# Nanobody swaps against a RuvB-like helicase

The target is a RuvB-like helicase from jawed vertebrates (Gnathostomata).

Target sequence: MPMLEREIIKIRAQTEGISISEEALNHLGEIGTKTTLRYSVQLLTPANLLAKINGKDSIEKEHVEEISELFYDAKSSAKILADQQDKYMK

Starting nanobody, numbered sequentially rather than by an antibody scheme: QVQLVESGGGLVQAGDSLRLSCAASGRTPNYPADGWFRQALGKEREFVAVIILIIDKPYYTDSVKGRFTISRDNAKNTVYLQMNSLKPEDTAVYYCARFTGGRLGGSNVVGLFDYWGQGTQVTVSS

Folding the sequences together gives this model.
């Protein structure tokens, strides 16, 4: 199960031109099985940005860990942000 | 489409503070980040500060850590850069930029950002 999701995430990264280490890819696969594949794929974009601002060419495991750990906090707050966004857009 | 307009630049003395503002018009739902970049005369545009919105966490280049603070006011759709303890080496044109995730590949962080403001000059005299 993690190996299939890992390979799907790998293909997505390759398609987008994102370099990612083996350890980071394995970690994303694990996250995908515990949550959803869609959620895990969504982590690629911010993790790639974080790698670049740290001067790295590839996403490393620590970038995935930082984004995913804080994303759980943001996900629990995501309903609040969506409600506030609706108010601001009206 | 989003438009970004910087303001707050100027001429100051070393040790002074400035606050830059970046007003965004238009809507970009679920975009990953806003940032500040700078370009000194004869130099490449460089990363200064980025805020990753889904985790609400700022990141800074080493030379500005502890002196600069990036923040957002969601109600005003505005991004700020508070610049304290300014040094002559901070002299540059400062740009705000938005990363929407449309281009994920590239050699550096500058190439990821797809919307840019016009820039505002900050000059710090010794």

Every structure and binding effect described here is computed, and none is measured.

## Gly105 to Ala

The starting nanobody is the first running best. What happens when its CDR3 residue Gly105 becomes Ala?

Result: The swap is predicted to be harmless, with no gain either, and is not kept. Gly105 makes a backbone-to-backbone hydrogen bond with target Glu16, whereas Ala105 rests against target Gly17. That bond appears dispensable.

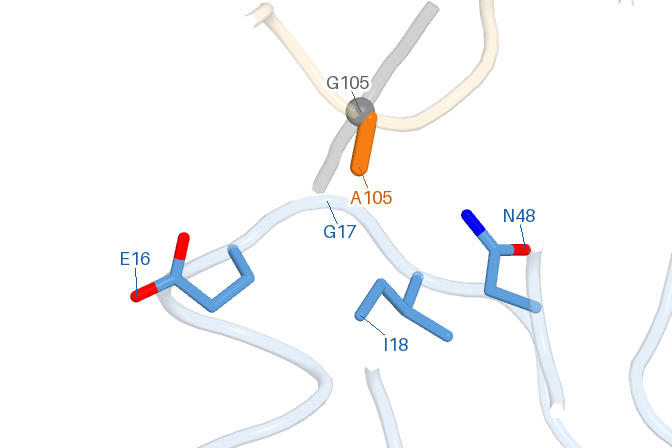
Gly105 to Ala near target Glu16, Gly17, Ile18 and Asn48, with the old side chain gray, the new one orange and target residues blue. Each close-up shows one of several predicted models, with close polar atoms joined by dashes; the text follows the consensus of the predictions, so the two can differ.

## Tyr59 to Ile, Gly105 to Ser and Val109 to Asn

How does the nanobody fare with Tyr59 to Ile in CDR2, plus Gly105 to Ser and Val109 to Asn in CDR3?

Result: This mutant is a large predicted loss and cannot be placed reliably on the target. In the running best, Tyr59 lies against target Leu50, Ile53 and Glu66 and hydrogen-bonds to Glu66, while Val109 touches target Lys52 and Ile53. Ile lacks the ring and hydroxyl, and Asn brings polarity to a greasy contact, but no single swap can be blamed.

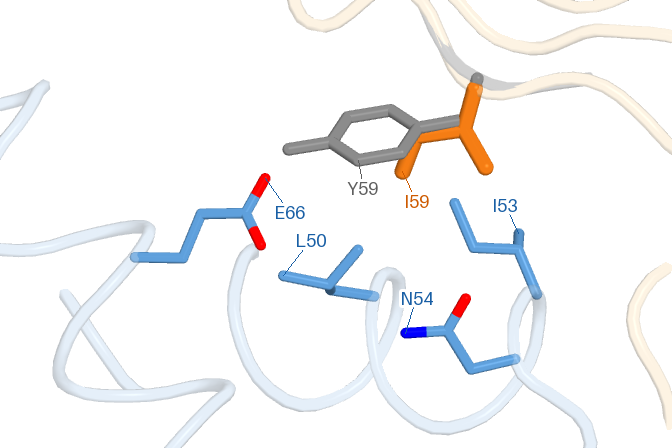
Tyr59 to Ile, with the mutant laid onto the earlier design's pose, beside target Leu50, Ile53, Asn54 and Glu66.

## Phe99 to Trp

What does the swap of Phe99 to Trp do in CDR3?

Result: It is predicted to diminish binding sharply, and no dependable pose emerges. Phe99 sits against target Thr45 and Leu49, where there may be too little room for the double ring of Trp.

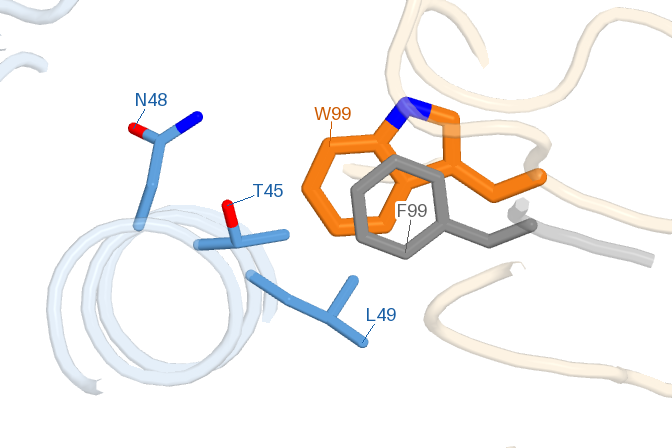
Phe99 to Trp beside target Thr45, Asn48 and Leu49.

## Ile55 to Leu

What follows when Ile55 in CDR2 becomes its isomer Leu?

Result: The swap is computed to be unfavorable. Ile55 touches target Leu70, and Leu55 reaches Ile67 as well. However, nanobody Ile52 loses target Leu49, and nanobody Leu104 loses target Thr45. The different branching may gain local contact at the expense of the wider fit.

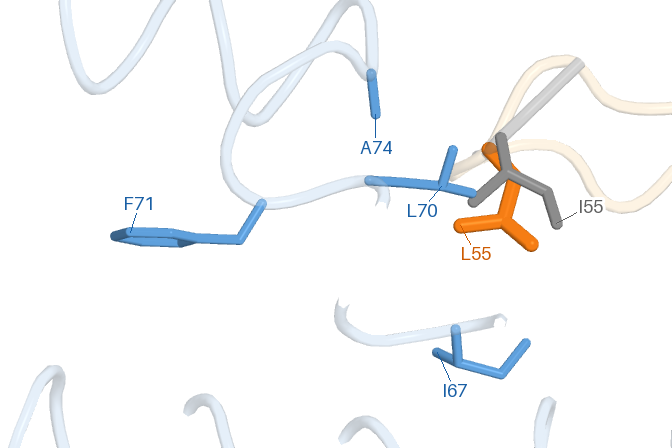
Ile55 to Leu among target Ile67, Leu70, Phe71 and Ala74.

## Gly105 to Arg

How does a long, positive side chain do in CDR3, with Gly105 to Arg?

Result: Predicted binding is essentially unchanged, and the running best stands. The backbone hydrogen bond to target Glu16 disappears, and Arg105 only grazes that residue, forming no salt bridge. As with Ala, this position seems to matter little.

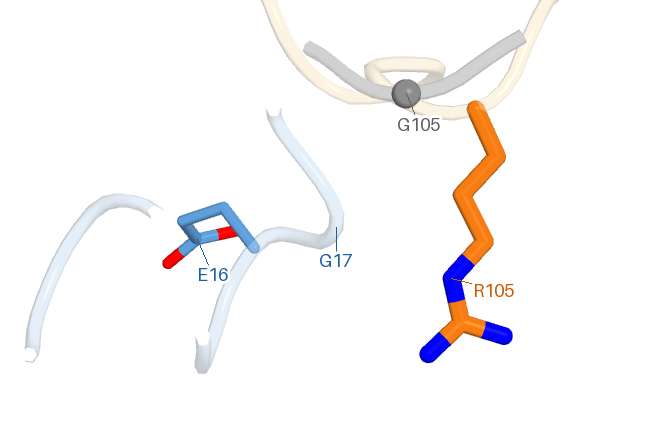
Gly105 to Arg near target Glu16 and Gly17.

## Gly106 to Ala

What is the effect of the CDR3 swap Gly106 to Ala?

Result: It is predicted to be helpful, and this mutant becomes the running best. The contacts do not explain why: the backbone of Gly106 hydrogen-bonds to target Lys52, which Ala106 merely brushes. Ala allows fewer backbone shapes than Gly, so it may steady the loop.

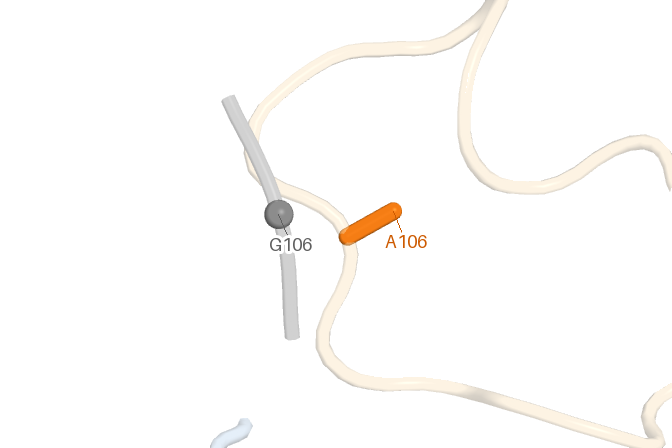
Gly106 to Ala, with no target residue close enough to be drawn.

## Leu104 to Ala

With Ala106 in place, what happens when CDR3 Leu104 is shortened to Ala?

Result: The swap is computed to be neutral and is not adopted. Leu104 touches target Glu16, Ile18 and Thr45, and its backbone hydrogen-bonds to target Asn48. Ala104 keeps only Ile18 and that bond, while nanobody Val109 picks up target Ile53. Most of the Leu side chain seems expendable.

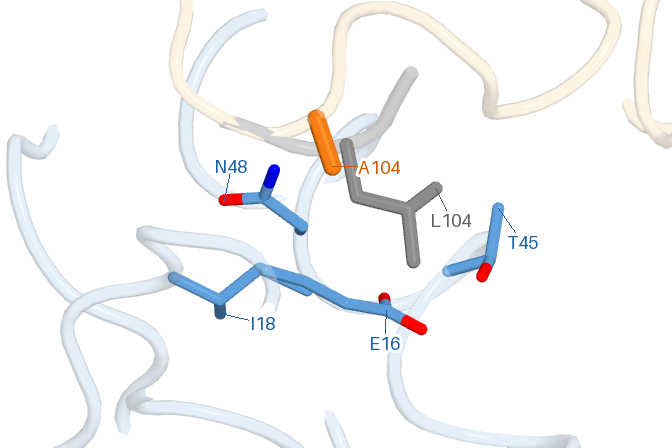
Leu104 to Ala near target Glu16, Ile18, Thr45 and Asn48.

## Ile52 to Pro

How does CDR2 respond to the swap of Ile52 to Pro?

Result: A large loss is predicted, with no trustworthy placement on the target. In the running best, Ile52 nestles against the hydrophobic target residues Leu49 and Ile67. Pro is shorter, restricts the backbone and lacks an amide hydrogen, so it may spoil both the packing and the shape of CDR2.

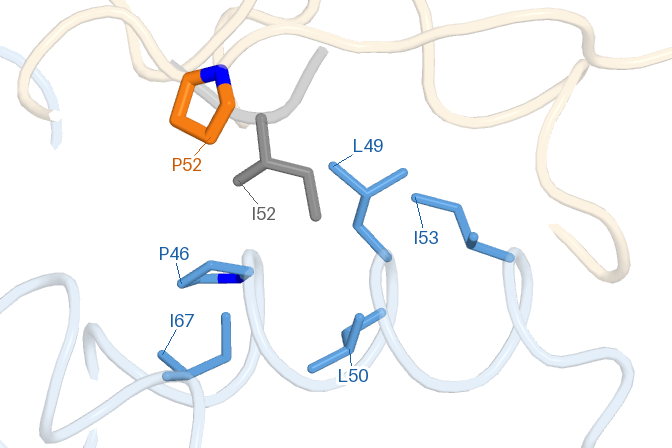
Ile52 to Pro beside target Pro46, Leu49, Leu50, Ile53 and Ile67.

## Leu104 to Tyr

What does an aromatic ring do in CDR3, with Leu104 to Tyr?

Result: This swap is predicted to be harmful. Like Leu, Tyr104 touches target Glu16, Ile18 and Thr45, and nanobody Val109 gains target Ile53, but the backbone hydrogen bond to target Asn48 is gone. Ala keeps that bond at no predicted cost, which suggests that backbone placement matters more here than bulk.

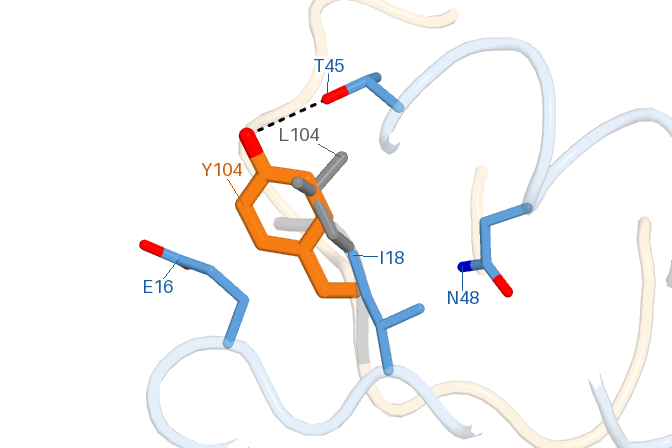
Leu104 to Tyr near target Glu16, Ile18, Thr45 and Asn48.

## Tyr59 to Asp

What comes of changing Tyr59 to Asp in CDR2?

Result: The mutant is computed to be strongly unfavorable, and its pose is unresolved. Asp removes the ring that covers target Leu50 and Ile53. It also offers a negative charge in place of a hydrogen-bond donor, which probably repels target Glu66.

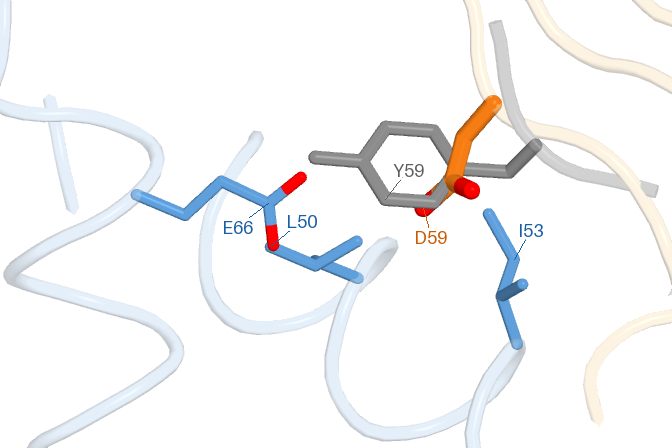
Tyr59 to Asp beside target Leu50, Ile53 and Glu66.

## Asn108 to Gln

What happens when CDR3 Asn108 is lengthened to Gln?

Result: The swap is predicted to diminish binding. Asn108 only skims target Lys52, and Gln108 has no lasting contact with the target. So small a change hardly explains the loss, and the cause may lie within the loop.

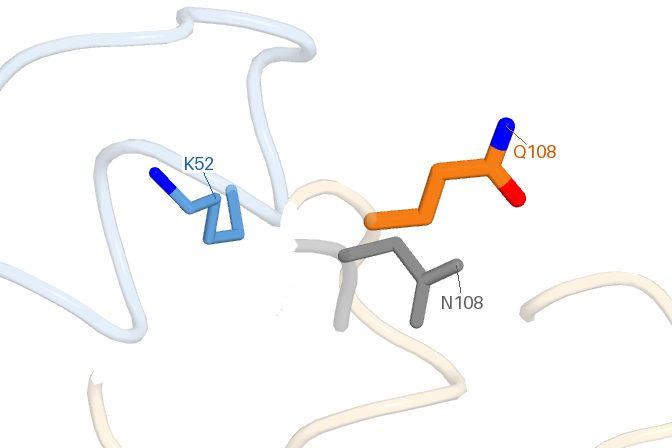
Asn108 to Gln near target Lys52.

## Ile54 to Val

How does the smaller branched side chain fare when CDR2 Ile54 becomes Val?

Result: It is predicted to be harmless but no improvement, so Ile stays. In the running best, Ile54 lies against target Pro46. Val54 keeps that contact and adds target Phe71. Either hydrophobic side chain seems to suit this nonpolar patch.

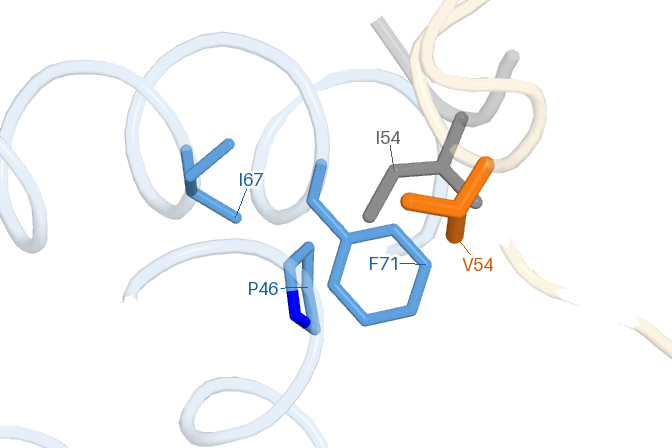
Ile54 to Val near target Pro46, Ile67 and Phe71.

## Asp56 to Tyr, Tyr59 to Phe and Leu112 to Asn

What is the joint effect of Asp56 to Tyr and Tyr59 to Phe in CDR2, and Leu112 to Asn in CDR3?

Result: Together they are predicted to be very harmful, and the pose shifts. Position 56 holds no stable target contact with either residue. Phe59 touches target Leu50, Glu66 and Ile67, but loses Ile53 and has no hydroxyl to bond with Glu66. Leu112 lies against target Leu49 and Lys52, whereas Asn112 only grazes Lys52.

Nanobody Ile52 also trades target Leu49 for Pro46, nanobody Ile54 meets target Tyr39, and the Ala106 backbone bonds to target Lys52. Uncovering Leu49 and losing the Glu66 bond are plausible costs, though the swaps cannot be separated.

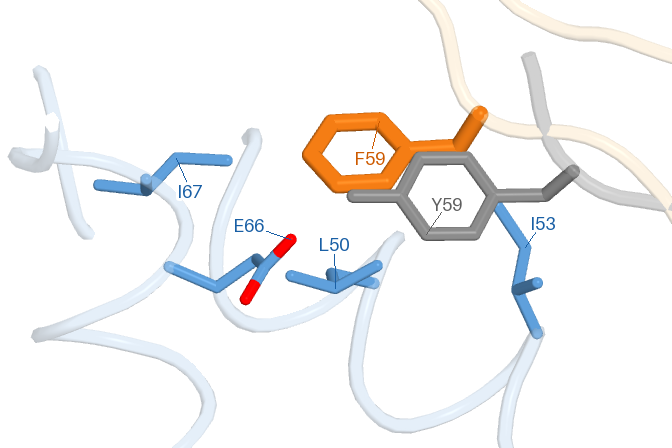
Tyr59 to Phe beside target Leu50, Ile53, Glu66 and Ile67.

## Tyr59 to His

What does a different polar ring do in CDR2, with Tyr59 to His?

Result: This is a predicted loss, though milder than with Asp. His59 keeps target Leu50 and Ile53 and the hydrogen bond to Glu66, but no longer packs against Glu66. Nanobody Lys57 takes up that packing, while nanobody Ile52 loses target Leu49. The smaller ring seems to do only part of Tyr's job.

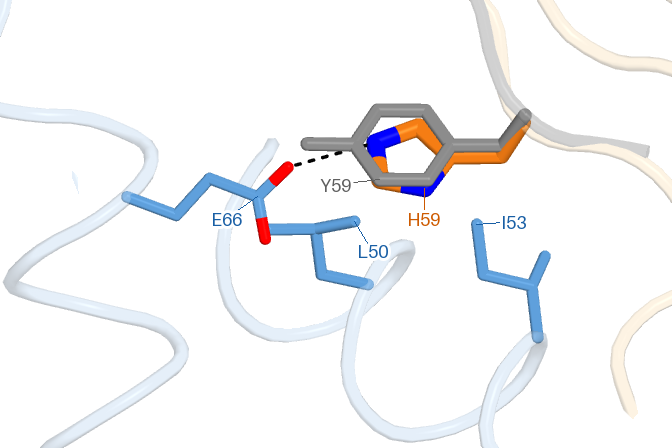
Tyr59 to His beside target Leu50, Ile53 and Glu66.

## Tyr59 to Val

How does a purely hydrophobic side chain do in CDR2, with Tyr59 to Val?

Result: Val is predicted to diminish binding greatly, leaving no reliable pose. It is probably too short to span target Leu50 and Ile53, and it cannot hydrogen-bond to Glu66. Together with Asp and His, it suggests that this site needs both a broad ring and a donor.

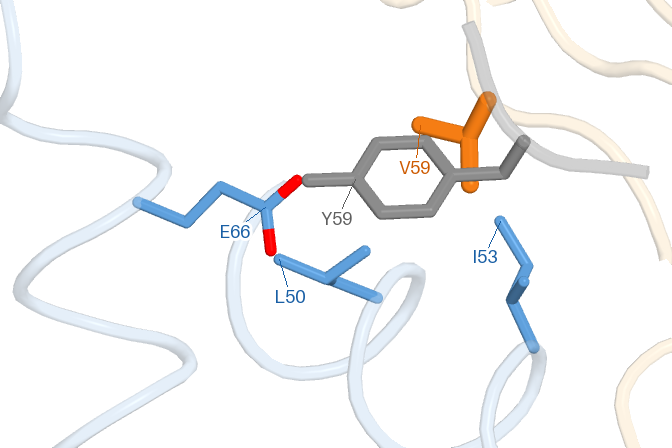
Tyr59 to Val beside target Leu50, Ile53 and Glu66.

## Pro32 to Tyr

What happens in CDR1 when Pro32 becomes Tyr?

Result: The swap is predicted to boost binding and joins Ala106 in a new running best. Pro32 touches only target Thr45, while Tyr32 extends over Pro46 too, and nanobody Val109 gains target Ile53. Aromatic rings pack well against proline, so the wider coverage of this helix is a likely reason.

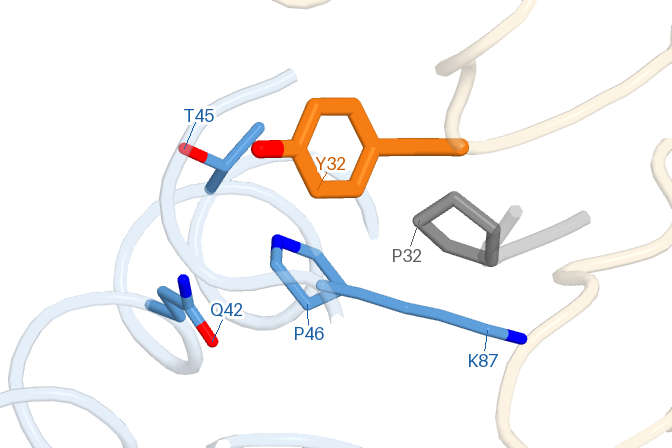
Pro32 to Tyr near target Gln42, Thr45, Pro46 and Lys87.

## Asn108 to Thr

With Tyr32 and Ala106 in place, what does Asn108 to Thr do in CDR3?

Result: No real change is predicted, and the running best stays. Thr108 brushes target Lys52 just as Asn does. Given the loss with Gln, this peripheral position may prefer a short side chain.

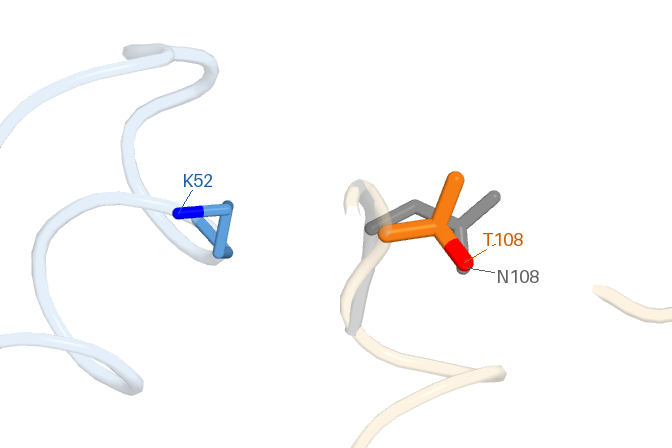
Asn108 to Thr near target Lys52.

## Phe99 to Leu, Leu104 to Ala and Asn108 to Thr

How do the CDR3 swaps Phe99 to Leu, Leu104 to Ala and Asn108 to Thr fare together?

Result: The combination is a predicted gain, and all three enter the running best. Leu99 keeps target Leu49 but lets go of Thr45. Ala104 gives up target Glu16 and Thr45 while retaining Ile18 and the backbone bond to Asn48, and Thr108 still skims target Lys52.

Fewer contacts do not explain a gain, though smaller side chains might ease crowding near target Thr45, where nanobody Tyr32 now lies. Ala104 and Thr108 are each computed to be neutral alone, but Leu99 is never tested by itself, so the credit belongs to the set.

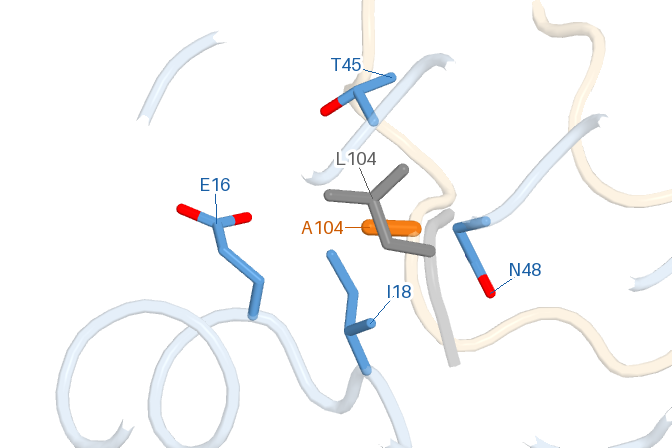
Leu104 to Ala near target Glu16, Ile18, Thr45 and Asn48.

## Leu112 to Arg

What is the effect of a positive charge in CDR3, with Leu112 to Arg?

Result: It is computed to be highly unfavorable and is not kept. Leu112 fits against target Leu49 and Lys52, whereas Arg112 makes only glancing contact with these and with Thr45 and Asn48. A charged group probably suits neither the hydrophobic Leu49 nor the like-charged Lys52.

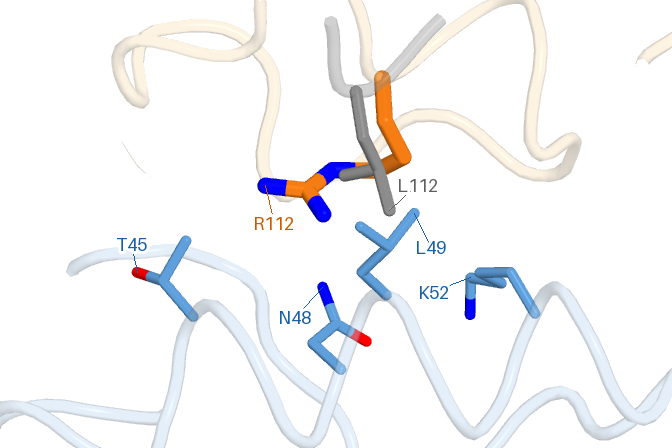
Leu112 to Arg near target Thr45, Asn48, Leu49 and Lys52.

## The overall best design

The best design carries Pro32 to Tyr, Phe99 to Leu, Leu104 to Ala, Gly106 to Ala and Asn108 to Thr. It is a large predicted gain over the start, and its interface is modelled with confidence.

Final sequence: QVQLVESGGGLVQAGDSLRLSCAASGRTPNYYADGWFRQALGKEREFVAVIILIIDKPYYTDSVKGRFTISRDNAKNTVYLQMNSLKPEDTAVYYCARLTGGRAGASTVVGLFDYWGQGTQVTVSS

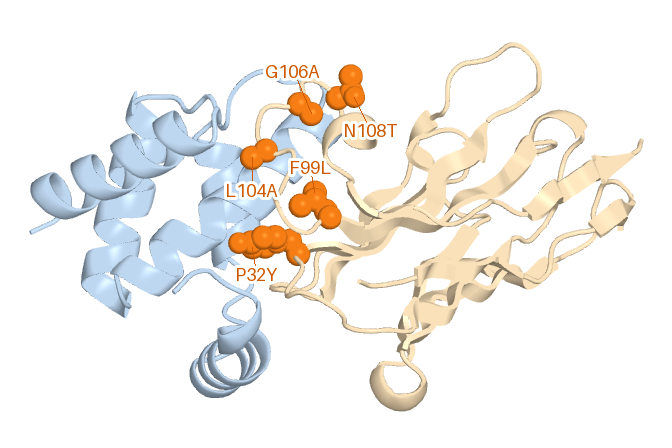
The whole final complex, with the target pale blue, the nanobody pale orange and the side chains that differ from the start as orange spheres.

## What this target wants from a binder

The predictions favor hydrophobic cover for the target helix running from Thr45 to Ile53. Nanobody Ile52, Leu99, Leu112 and Phe113 surround target Leu49, while nanobody Phe47, Val50 and Val109 meet target Ile53. Branched hydrophobic side chains suit CDR2, where Ile54 rests on target Pro46 and Ile55 on target Ile67 and Leu70.

They also favor Tyr at nanobody position 59, with its ring on target Leu50 and Ile53 and its hydrogen bond to target Glu66, which forms a salt bridge with nanobody Lys57. Another Tyr, at 32, covers target Thr45, Pro46 and Tyr88. Nearby, nanobody Asn30 hydrogen-bonds to the backbone of target Asp86 and Lys87, a contact no mutant tests.

In CDR3, the predictions favor Ala at 106 and accept small residues at 104 and 108, with the backbone of 104 bonded to target Asn48. Position 105 tolerates Gly, Ala or Arg. Predicted binding suffers from replacing Tyr59, from bulky Trp99 or Tyr104, from Pro52, Leu55 or Gln108, and from a positive charge at 112 beside target Leu49 and Lys52.